Interviewer: The target is a PemK/MazF family toxin of a type II toxin-antitoxin system, from a Chloroflexota bacterium. Its sequence is: MDFADSGGHVIRGPHPALVIQTDRLGRSSTVIVAPMTSAARAAGYAPPFLVSVAAGESGLPRDGWVKCDQPTTLPTSLLGPRVGRLSPAALERLDAALRFVFELD

The starting antibody Fv, numbered sequentially along each chain, is: VH: EVQLVESGGGLVQPGGSLRLSCAASGFSIKYYAMHWVRQAPGQGLEWVAYIFPILDSPSYADSVKGRFTISADTSKNTAYLQMNSLRAEDTAVYYCARLGPGSRPGSSRRDFAYWGQGTLVTVSS VL: DIQMTQSPSSLSASVGDRVTITCRASQSISDYLAWYQQKPGKAPKLLIYSASSLESGVPSRFSGSRSGTDFTLTISSLQPEDFATYYCQQYVNLDLITTFGQGTKVEIK

This is the structural model for those sequences.
């Protein structure tokens, strides 16, 4: 998935999420997101499907991780407010992780 | 041609430190998981750690967590294994390894097709 | 934690023999299994990936198969250069954490 035009928008809600769907799909009743977490991960465990995002990049209060192994389709009506957008460097990491998860060359 | 060359092994006292290097050629390490696998004398193969440089995604075997740190310098195309608080059971040949041909993030092949020659670490008790 | 159990630990065989080595996974790993050959003082060499796919340059006398969680490496007619230790490896998880079997030493009778 290419985020260059639509950006990686961070949505606040009961559980923060990153929109990973291009806005070029036009009007839709659904959107694809990847969940975000600030939960501590085990020491010495950094799997390729977790993408680190700094608080300053995400618009969230703490540094966190995008769970690229858990893409989820939500009704558009459930989106909370947008609180941030990933940097180009973070989008490069996201692209690599999504390609890794989907086994795309 | 893909090549991996390890260096930095040697004799060290318990509690000591060493830094191993894995110099890569024929590909950019930025886009590939770089692994360390070790083999104690007369023993089998044990996975130690990997780093996926573009993702800065290091992971470690339980036996080395907190003591070993894997890193990469993409400008030098080299991965490193910093080994601290060394113990006698860390004595082994340390191999650097990379995934099979055409391996990239998202590849279906995650076997080790490419290995270096190994570098011996001896921790004398 | 996925354990790989190889059997036998060692075997003695003559040139020309058919040799089989097995690896059992403690849980399903699909076809994500590789076989390696290692000679003394050398790095392991990949023989088989994805349970049954022969790596480029590996002689056709080597083959791999799977039945459930049981995996078999077969050498159809053992050659003098095949006396070595053989390891299986599972790589099923996307986190790239991997484990090896304990090895099977093939010795000349």
């Amino acid at each position: 998935m290419d985020f260059a035009d639509s950006g990686g928008h961070v949505i606040r809600g009961p559980h923060p999420a990153l929109v990973i769907q291009t806005d070029r799909l036009g009007r839709s009743s659904t959107v694809i997101v990847a969940p975000m977490t600030s939960a501590a991960r085990a020491a010495g465990y950094a799997p390729p499907f977790l993408v680190s995002v700094a608080a300053g990049e995400s618009g969230l209060p703490r540094d966190g991780w995008v769970k690229c192994d858990q893409p989820t389709t939500l009704p558009t009506s459930l989106l909370g407010p947008r609180v941030g957008r990933l940097s180009p460097a973070a989008l490069e990491r996201l692209d690599a992780a999504l390609r890794f998860v989907f086994e795309l060359d | 041609e893909v090549q991996l060359v390890e260096s930095g092994g040697g004799l060290v006292q318990p509690g000591g430190s060493l830094r191993l290097s894995c110099a890569a050629s024929g590909f950019s390490i930025k886009y590939y998981a770089m692994h360390w696998v070790r083999q104690a004398p007369g023993q089998g193969l044990e996975w130690v750690a990997y780093i996926f440089p573009i993702l800065d995604s290091p992971s470690y075997a339980d036996s080395v967590k907190g003591r070993f740190t894997i890193s990469a310098d993409t400008s030098k195309n080299t991965a490193y294994l910093q080994m601290n608080s060394l113990r006698a059971e860390d004595t082994a040949v340390y191999y650097c390894a990379r995934l099979g041909p055409g391996s990239r993030p998202g590849s279906s092949r995650r076997d080790f097709a490419y290995w270096g020659q190994g570098t011996l670490v001896t921790v004398s008790s | 934690d996925i354990q790989m159990t190889q059997s036998p630990s060692s075997l003695s065989a003559s040139v020309g023999d058919r040799v089989t080595i097995t690896c059992r996974a403690s849980q399903s790993i699909s076809d994500y299994l590789a076989w390696y050959q290692q000679k003394p003082g050398k790095a392991p060499k990949l023989l088989i990936y994805s349970a049954s796919s022969l790596e480029s340059g590996v002689p056709s006398r080597f083959s791999g198969s799977r039945s459930g969680t049981d995996f078999t490496l077969t050498i159809s007619s053992l050659q003098p250069e095949d006396f070595a230790t053989y390891y299986c490896q599972q790589y099923v998880n996307l986190d790239l954490i991997t484990t090896f079997g304990q090895g099977t030493k093939v010795e000349i009778k």

What does the site look like?

Designer: It combines the target's A43 to F49 loop, strand residues L50 and V51, a helical face from E92 to V101, and the tail, E103 to D105. The structures and effects described here all come from computational predictions assessed at the interface, not from measurements. The starting antibody has no reliably predicted position on the target.

Interviewer: What happens with heavy-chain A33I/light-chain D95M, in CDR-H1 and CDR-L3?

Designer: The pair is predicted to improve binding greatly, and it becomes the current lead. The antibody now settles into place, with heavy-chain I33 against target P48 and F100, and light-chain M95 against target Y45 and F49. Larger nonpolar side chains plausibly suit these rings better than a small alanine and a charged aspartate, though this variant cannot divide the credit.

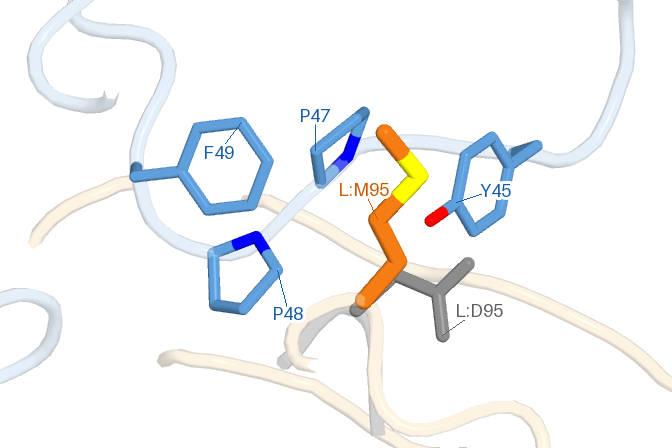
Light-chain D95M is shown with the old side chain in gray, the new one in orange, and target Y45, P47, P48 and F49 in blue. Throughout, dashed lines are the polar contacts of just the one model drawn; only those that persist from model to model count as bonds in the text.

Interviewer: How about heavy-chain S108D/light-chain I97F, in the two CDR3 loops?

Designer: The calculation strongly disfavors it, and no dependable placement emerges. In the current lead, heavy-chain S108 grazes target E103, while light-chain I97 rests on target Y45. Aspartate could repel the glutamate, and phenylalanine could crowd the tyrosine.

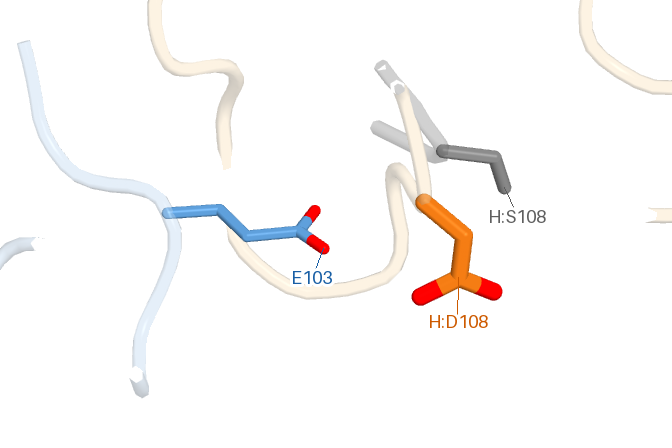
Heavy-chain S108D is shown with target E103.

Interviewer: And heavy-chain S108Y/light-chain L96M, in the same loops?

Designer: That is predicted to weaken binding. Tyrosine makes fuller contact with target E103 than serine does, and methionine keeps leucine's contacts with target P48 and F100. However, heavy-chain R110 loses its salt bridge to target D105, which may outweigh the added packing.

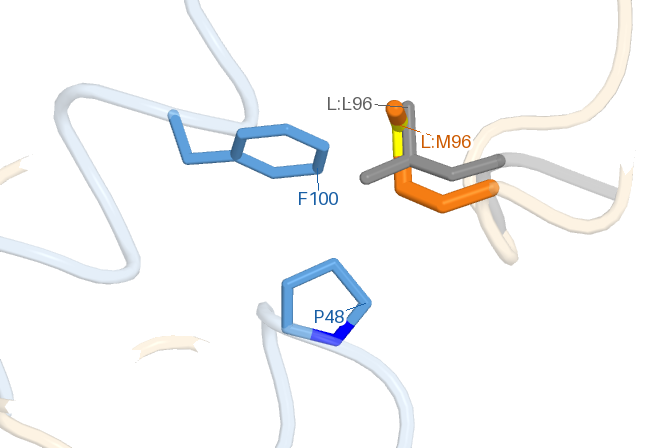
Light-chain L96M is shown with target P48 and F100.

Interviewer: What does heavy-chain R110D/light-chain I97V do?

Designer: It is computed to be highly unfavorable, leaving the binding position uncertain. Heavy-chain R110, in CDR-H3, lies against target F100, hydrogen bonds to its backbone and pairs with target D105. Aspartate would shorten that reach and set like charges together. Valine also offers target Y45 less surface than isoleucine.

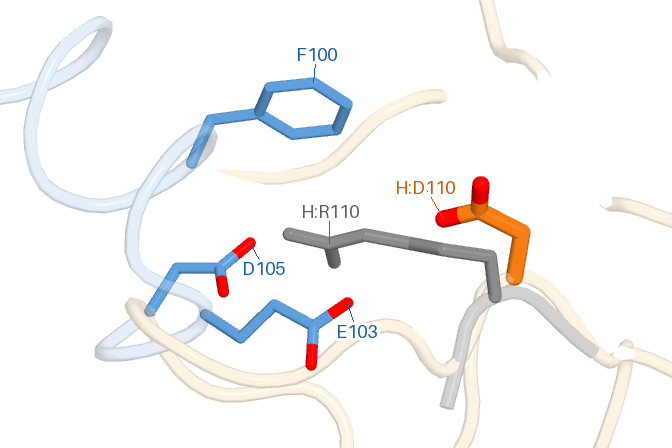
Heavy-chain R110D, overlaid on the earlier design's pose, is shown with target F100, E103 and D105.

Interviewer: What about heavy-chain I33S alone?

Designer: This swap is predicted to impair binding severely. Isoleucine touches both target P48 and F100, and with serine the model finds no convincing arrangement. Since nothing else changes, I infer that nonpolar bulk here helps anchor the interface.

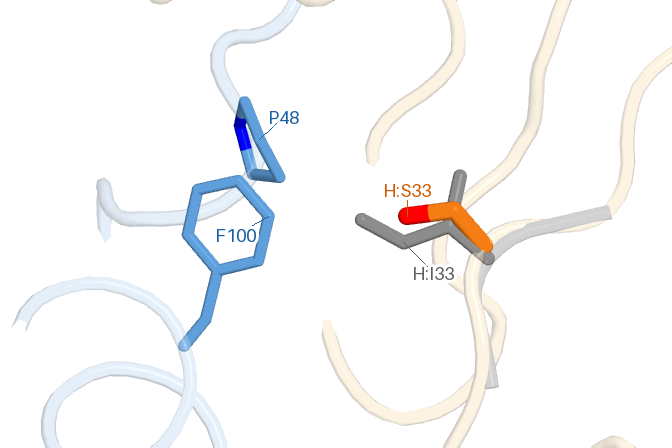
Heavy-chain I33S, overlaid on the earlier design's pose, is shown with target P48 and F100.

Interviewer: How does heavy-chain P58L fare in CDR-H2?

Designer: It is disfavored by the calculation. The backbone hydrogen bond to target A46 survives, but the heavy-chain neighbors shift. I33 and Y50 lose target P48, and F52 trades target A96 for F100. L55 gains target A97, and S57 bonds to the target A46 backbone. Proline's rigidity may hold the loop in a shape that better surrounds target P48.

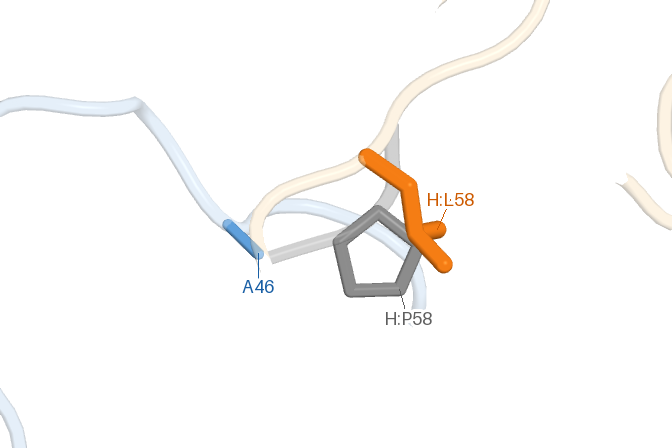
Heavy-chain P58L is shown with target A46.

Interviewer: And next door, heavy-chain S57K?

Designer: Binding is predicted to weaken sharply, and the antibody has no clear placement. Serine sits against target A46. A long, charged lysine is probably hard to accommodate so close to that loop.

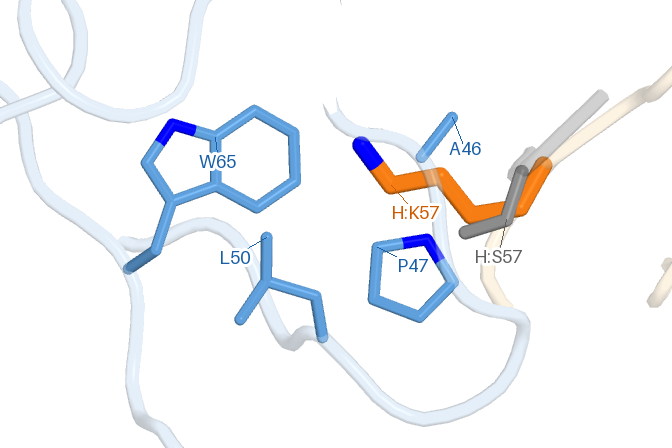
Heavy-chain S57K is shown with target A46, P47, L50 and W65.

Interviewer: What comes of heavy-chain Y50N/F52R, also in CDR-H2?

Designer: The pair is computed to be very unfavorable, with no trustworthy pose. In the current lead, both aromatic rings press on target P48. The tyrosine also bonds to the target A46 backbone, and the phenylalanine touches target A96. Aromatic faces pack well against proline, and polar replacements would likely give that up.

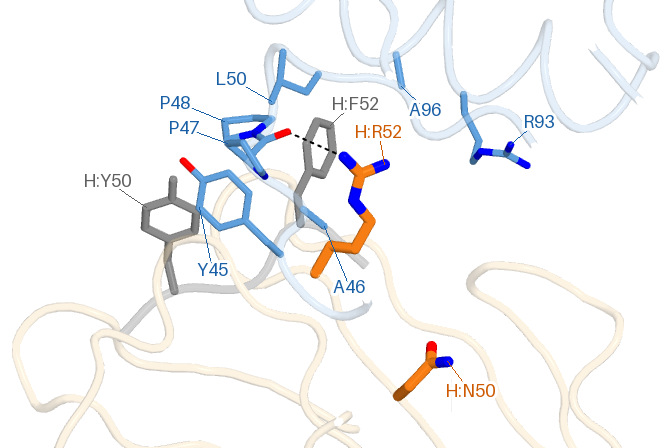
Heavy-chain Y50N/F52R is shown with target residues including A46, P48 and A96.

Interviewer: Take heavy-chain S57F/R109L, spanning CDR-H2 and CDR-H3.

Designer: This variant is heavily disfavored by the calculation and cannot be placed with confidence. Heavy-chain R109 has no persistent target contact to lose. Suspicion therefore falls on a bulky ring replacing serine beside target A46, although an indirect effect of the leucine remains possible.

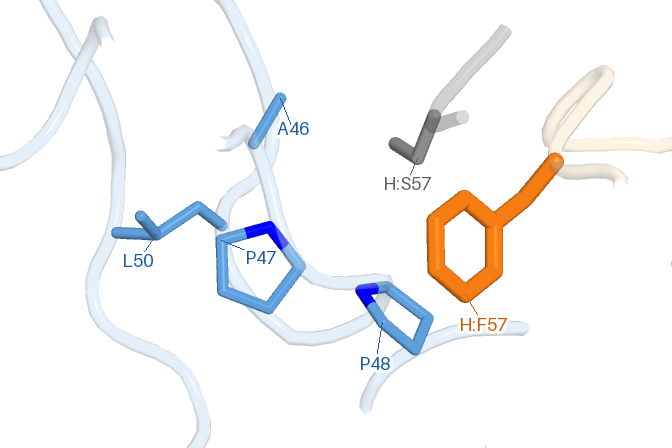
Heavy-chain S57F is shown with target A46, P47, P48 and L50.

Interviewer: What about heavy-chain I33A/light-chain S30G, in the CDR1 loops?

Designer: It is predicted to impair binding greatly, and the pose becomes unreliable. Light-chain S30 has no regular target contact, whereas heavy-chain I33 covers target P48 and F100. Alanine is nonpolar but short, so this fits the idea that size matters there. Light-chain M95 is still present and does not rescue the variant.

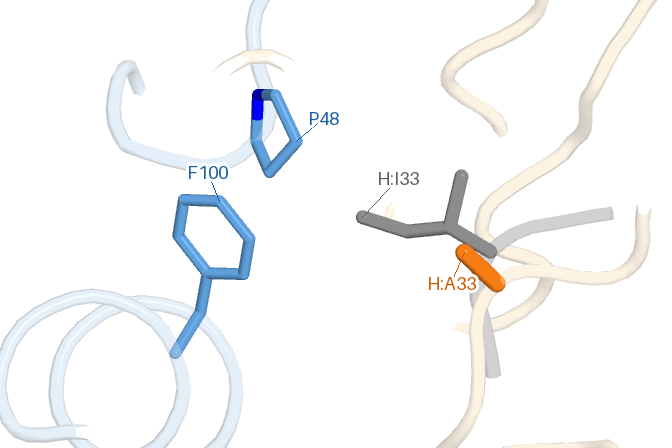
Heavy-chain I33A is shown with target P48 and F100.

Interviewer: How does heavy-chain L55R/R110E turn out?

Designer: The calculation disfavors it by a wide margin and yields no settled complex. Heavy-chain L55, in CDR-H2, leans on target P48 and R93, so arginine would bring positive charge near another arginine. Glutamate at heavy-chain 110 would face the acidic target D105. Either mismatch could be responsible.

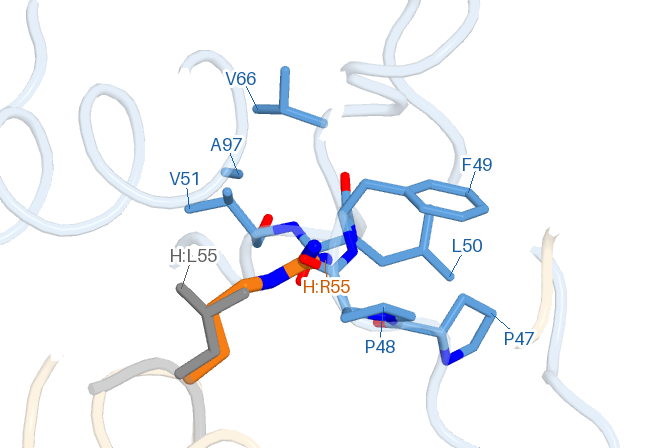
Heavy-chain L55R, overlaid on the earlier design's pose, is shown with target residues including P48, F49, V51 and A97.

Interviewer: And heavy-chain R109H/R110Y, both in CDR-H3?

Designer: Together they are predicted to weaken binding drastically, with no credible placement. Of the two arginines, only R110 steadily engages the target. Tyrosine might still lie against target F100, but it cannot form the salt bridge to D105. That suggests avoiding a negative charge here is not enough.

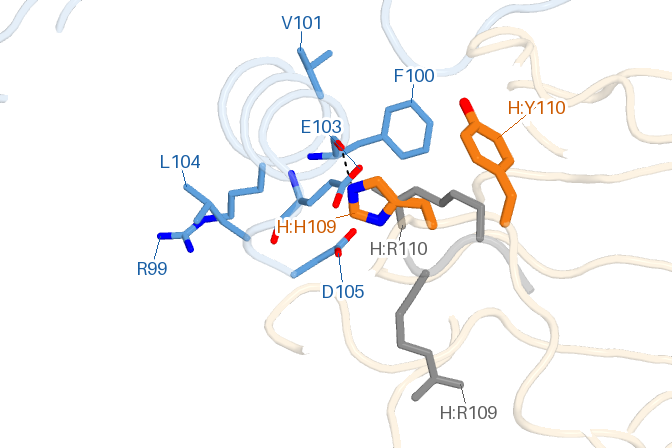
Heavy-chain R109H/R110Y is shown with target residues including F100, E103 and D105.

Interviewer: What is the result for heavy-chain L55Y/S57D?

Designer: It is computed to be strongly unfavorable, and the binding position is unresolved. Tyrosine may be too large for leucine's place against target P48 and R93. Aspartate, replacing serine by target A46, would put a charge near backbone carbonyls and has no side-chain hydrogen to donate to them.

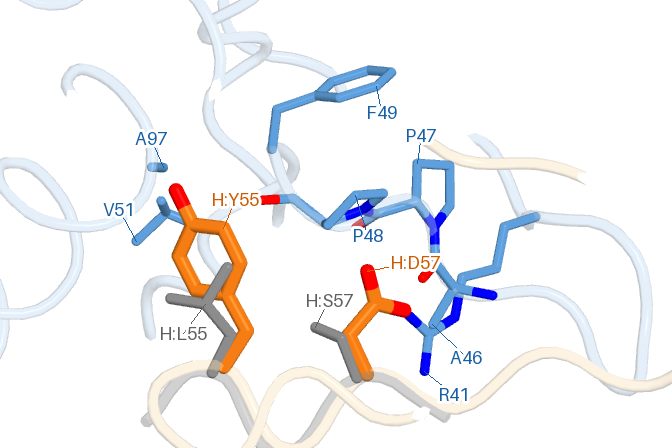
Heavy-chain L55Y/S57D, overlaid on the earlier design's pose, is shown with target residues including A46, P47, P48 and F49.

Interviewer: How about heavy-chain S57N/light-chain N93G, in CDR-H2 and CDR-L3?

Designer: This pair is predicted to strengthen binding, and both swaps go into the current lead. Asparagine keeps serine's contact with target A46 and adds hydrogen bonds to the backbone of target P47 and L50. A compact, neutral amide seems to fit where lysine, phenylalanine and aspartate do not. Light-chain 93 makes no lasting target contact before or after, but glycine could contribute through loop shape.

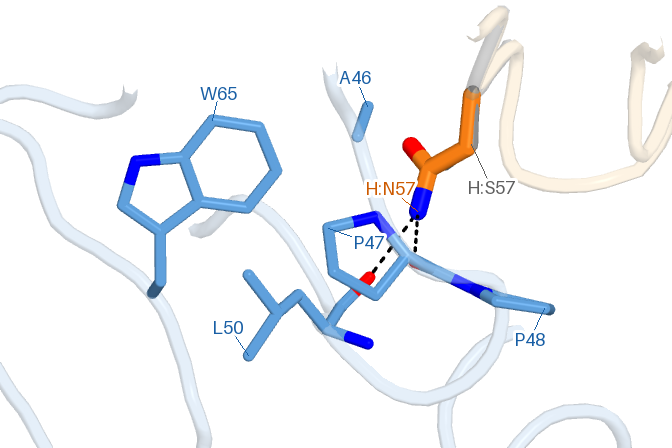
Heavy-chain S57N is shown with target A46, P47, P48, L50 and W65.

Interviewer: What does heavy-chain N57F/S103T do?

Designer: It is predicted to impair binding severely, leaving no reliable pose. Phenylalanine cannot make asparagine's hydrogen bonds to target P47 and L50. Heavy-chain S103, in CDR-H3, bonds backbone to backbone with target E103, which threonine could in principle preserve. The ring is the likelier cause, though it is not isolated.

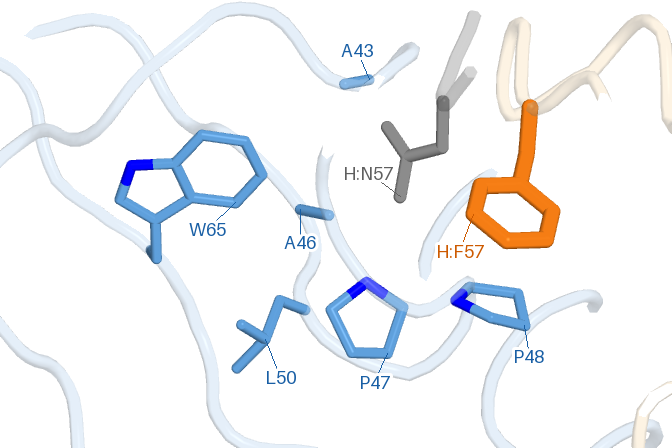
Heavy-chain N57F is shown with target residues including A46, P47 and L50.

Interviewer: And heavy-chain S108T/R110N?

Designer: That variant is computed to be unfavorable. Threonine keeps serine's hydrogen bond to target E103 in the current lead, adding a backbone bond and some packing. But asparagine only brushes target F100, losing arginine's backbone bond there and its salt bridge to D105. Those losses appear to outweigh the gains.

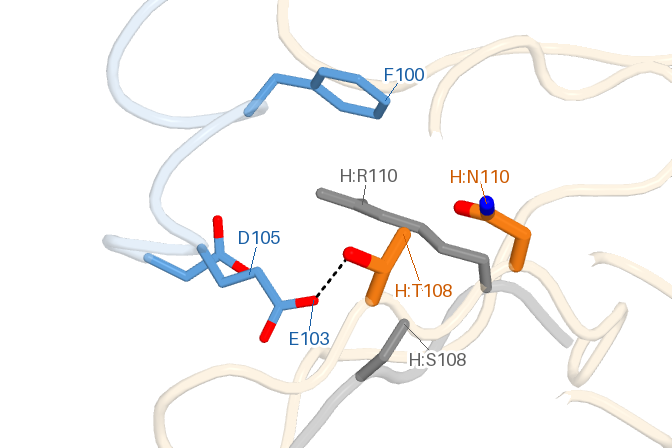
Heavy-chain S108T/R110N is shown with target F100, E103 and D105.

Interviewer: What happens with heavy-chain Y32K in CDR-H1?

Designer: The calculation favors it, so it joins the current lead. Tyrosine has no consistent target contact, and lysine makes only a glancing one with target D105. Positive charge near the acidic tail may help, but so light a touch does not fully explain the result.

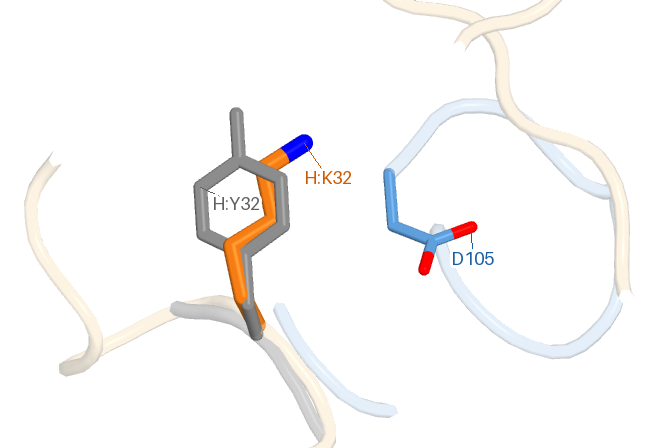
Heavy-chain Y32K is shown with target D105.

Interviewer: And its neighbor, heavy-chain Y31Q?

Designer: Binding is predicted to stay about the same, and the current lead keeps its tyrosine. That residue hydrogen bonds to target E92, which glutamine merely skims. The bond apparently contributes little.

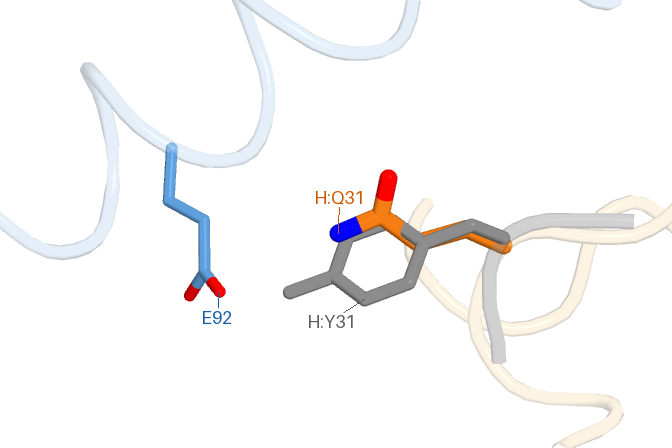
Heavy-chain Y31Q is shown with target E92.

Interviewer: Which design comes out best overall?

Designer: The one with heavy-chain Y32K/A33I/S57N and light-chain N93G/D95M. It is predicted to bind far better than the start, with moderate confidence in the modelled interface. Its sequence is: VH: EVQLVESGGGLVQPGGSLRLSCAASGFSIKYKIMHWVRQAPGQGLEWVAYIFPILDNPSYADSVKGRFTISADTSKNTAYLQMNSLRAEDTAVYYCARLGPGSRPGSSRRDFAYWGQGTLVTVSS VL: DIQMTQSPSSLSASVGDRVTITCRASQSISDYLAWYQQKPGKAPKLLIYSASSLESGVPSRFSGSRSGTDFTLTISSLQPEDFATYYCQQYVGLMLITTFGQGTKVEIK

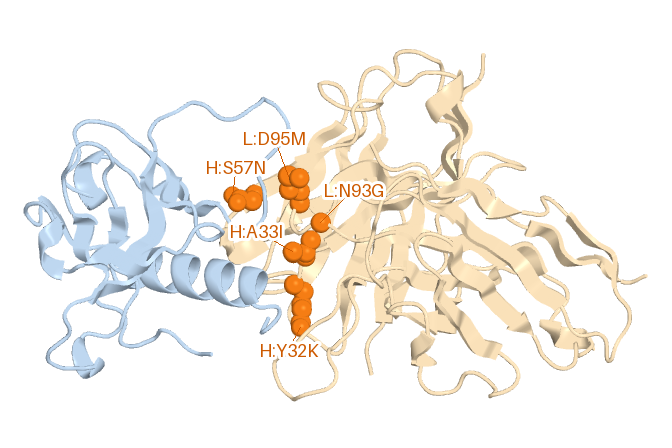
The whole final complex is shown with the target in pale blue, the binder in pale orange, and side chains that differ from the start as orange spheres.

Interviewer: So what does this target want from a binder?

Designer: The predictions favor a nonpolar core around target P48, F100, Y45 and F49. The heavy chain supplies isoleucine at 33, aromatic rings at 50 and 52, and leucine at 55, while the light chain adds L94, M95 and L96. Along the backbone of the target loop, they favor a compact, neutral hydrogen-bond donor at heavy-chain 57, with proline beside it at 58.

They also favor positive charge toward the acidic residues. Heavy-chain R110 bridges target F100 and D105, K32 lies near D105, and K30 pairs with target E92, though K30 is never varied.

The calculations argue against shrinking heavy-chain 33, putting bulk or charge at 57, or replacing P58 with leucine. They also disfavor variants that remove R110 or the rings at heavy-chain 50 and 52, or that bring acids toward the target's tail, although that evidence comes from paired swaps.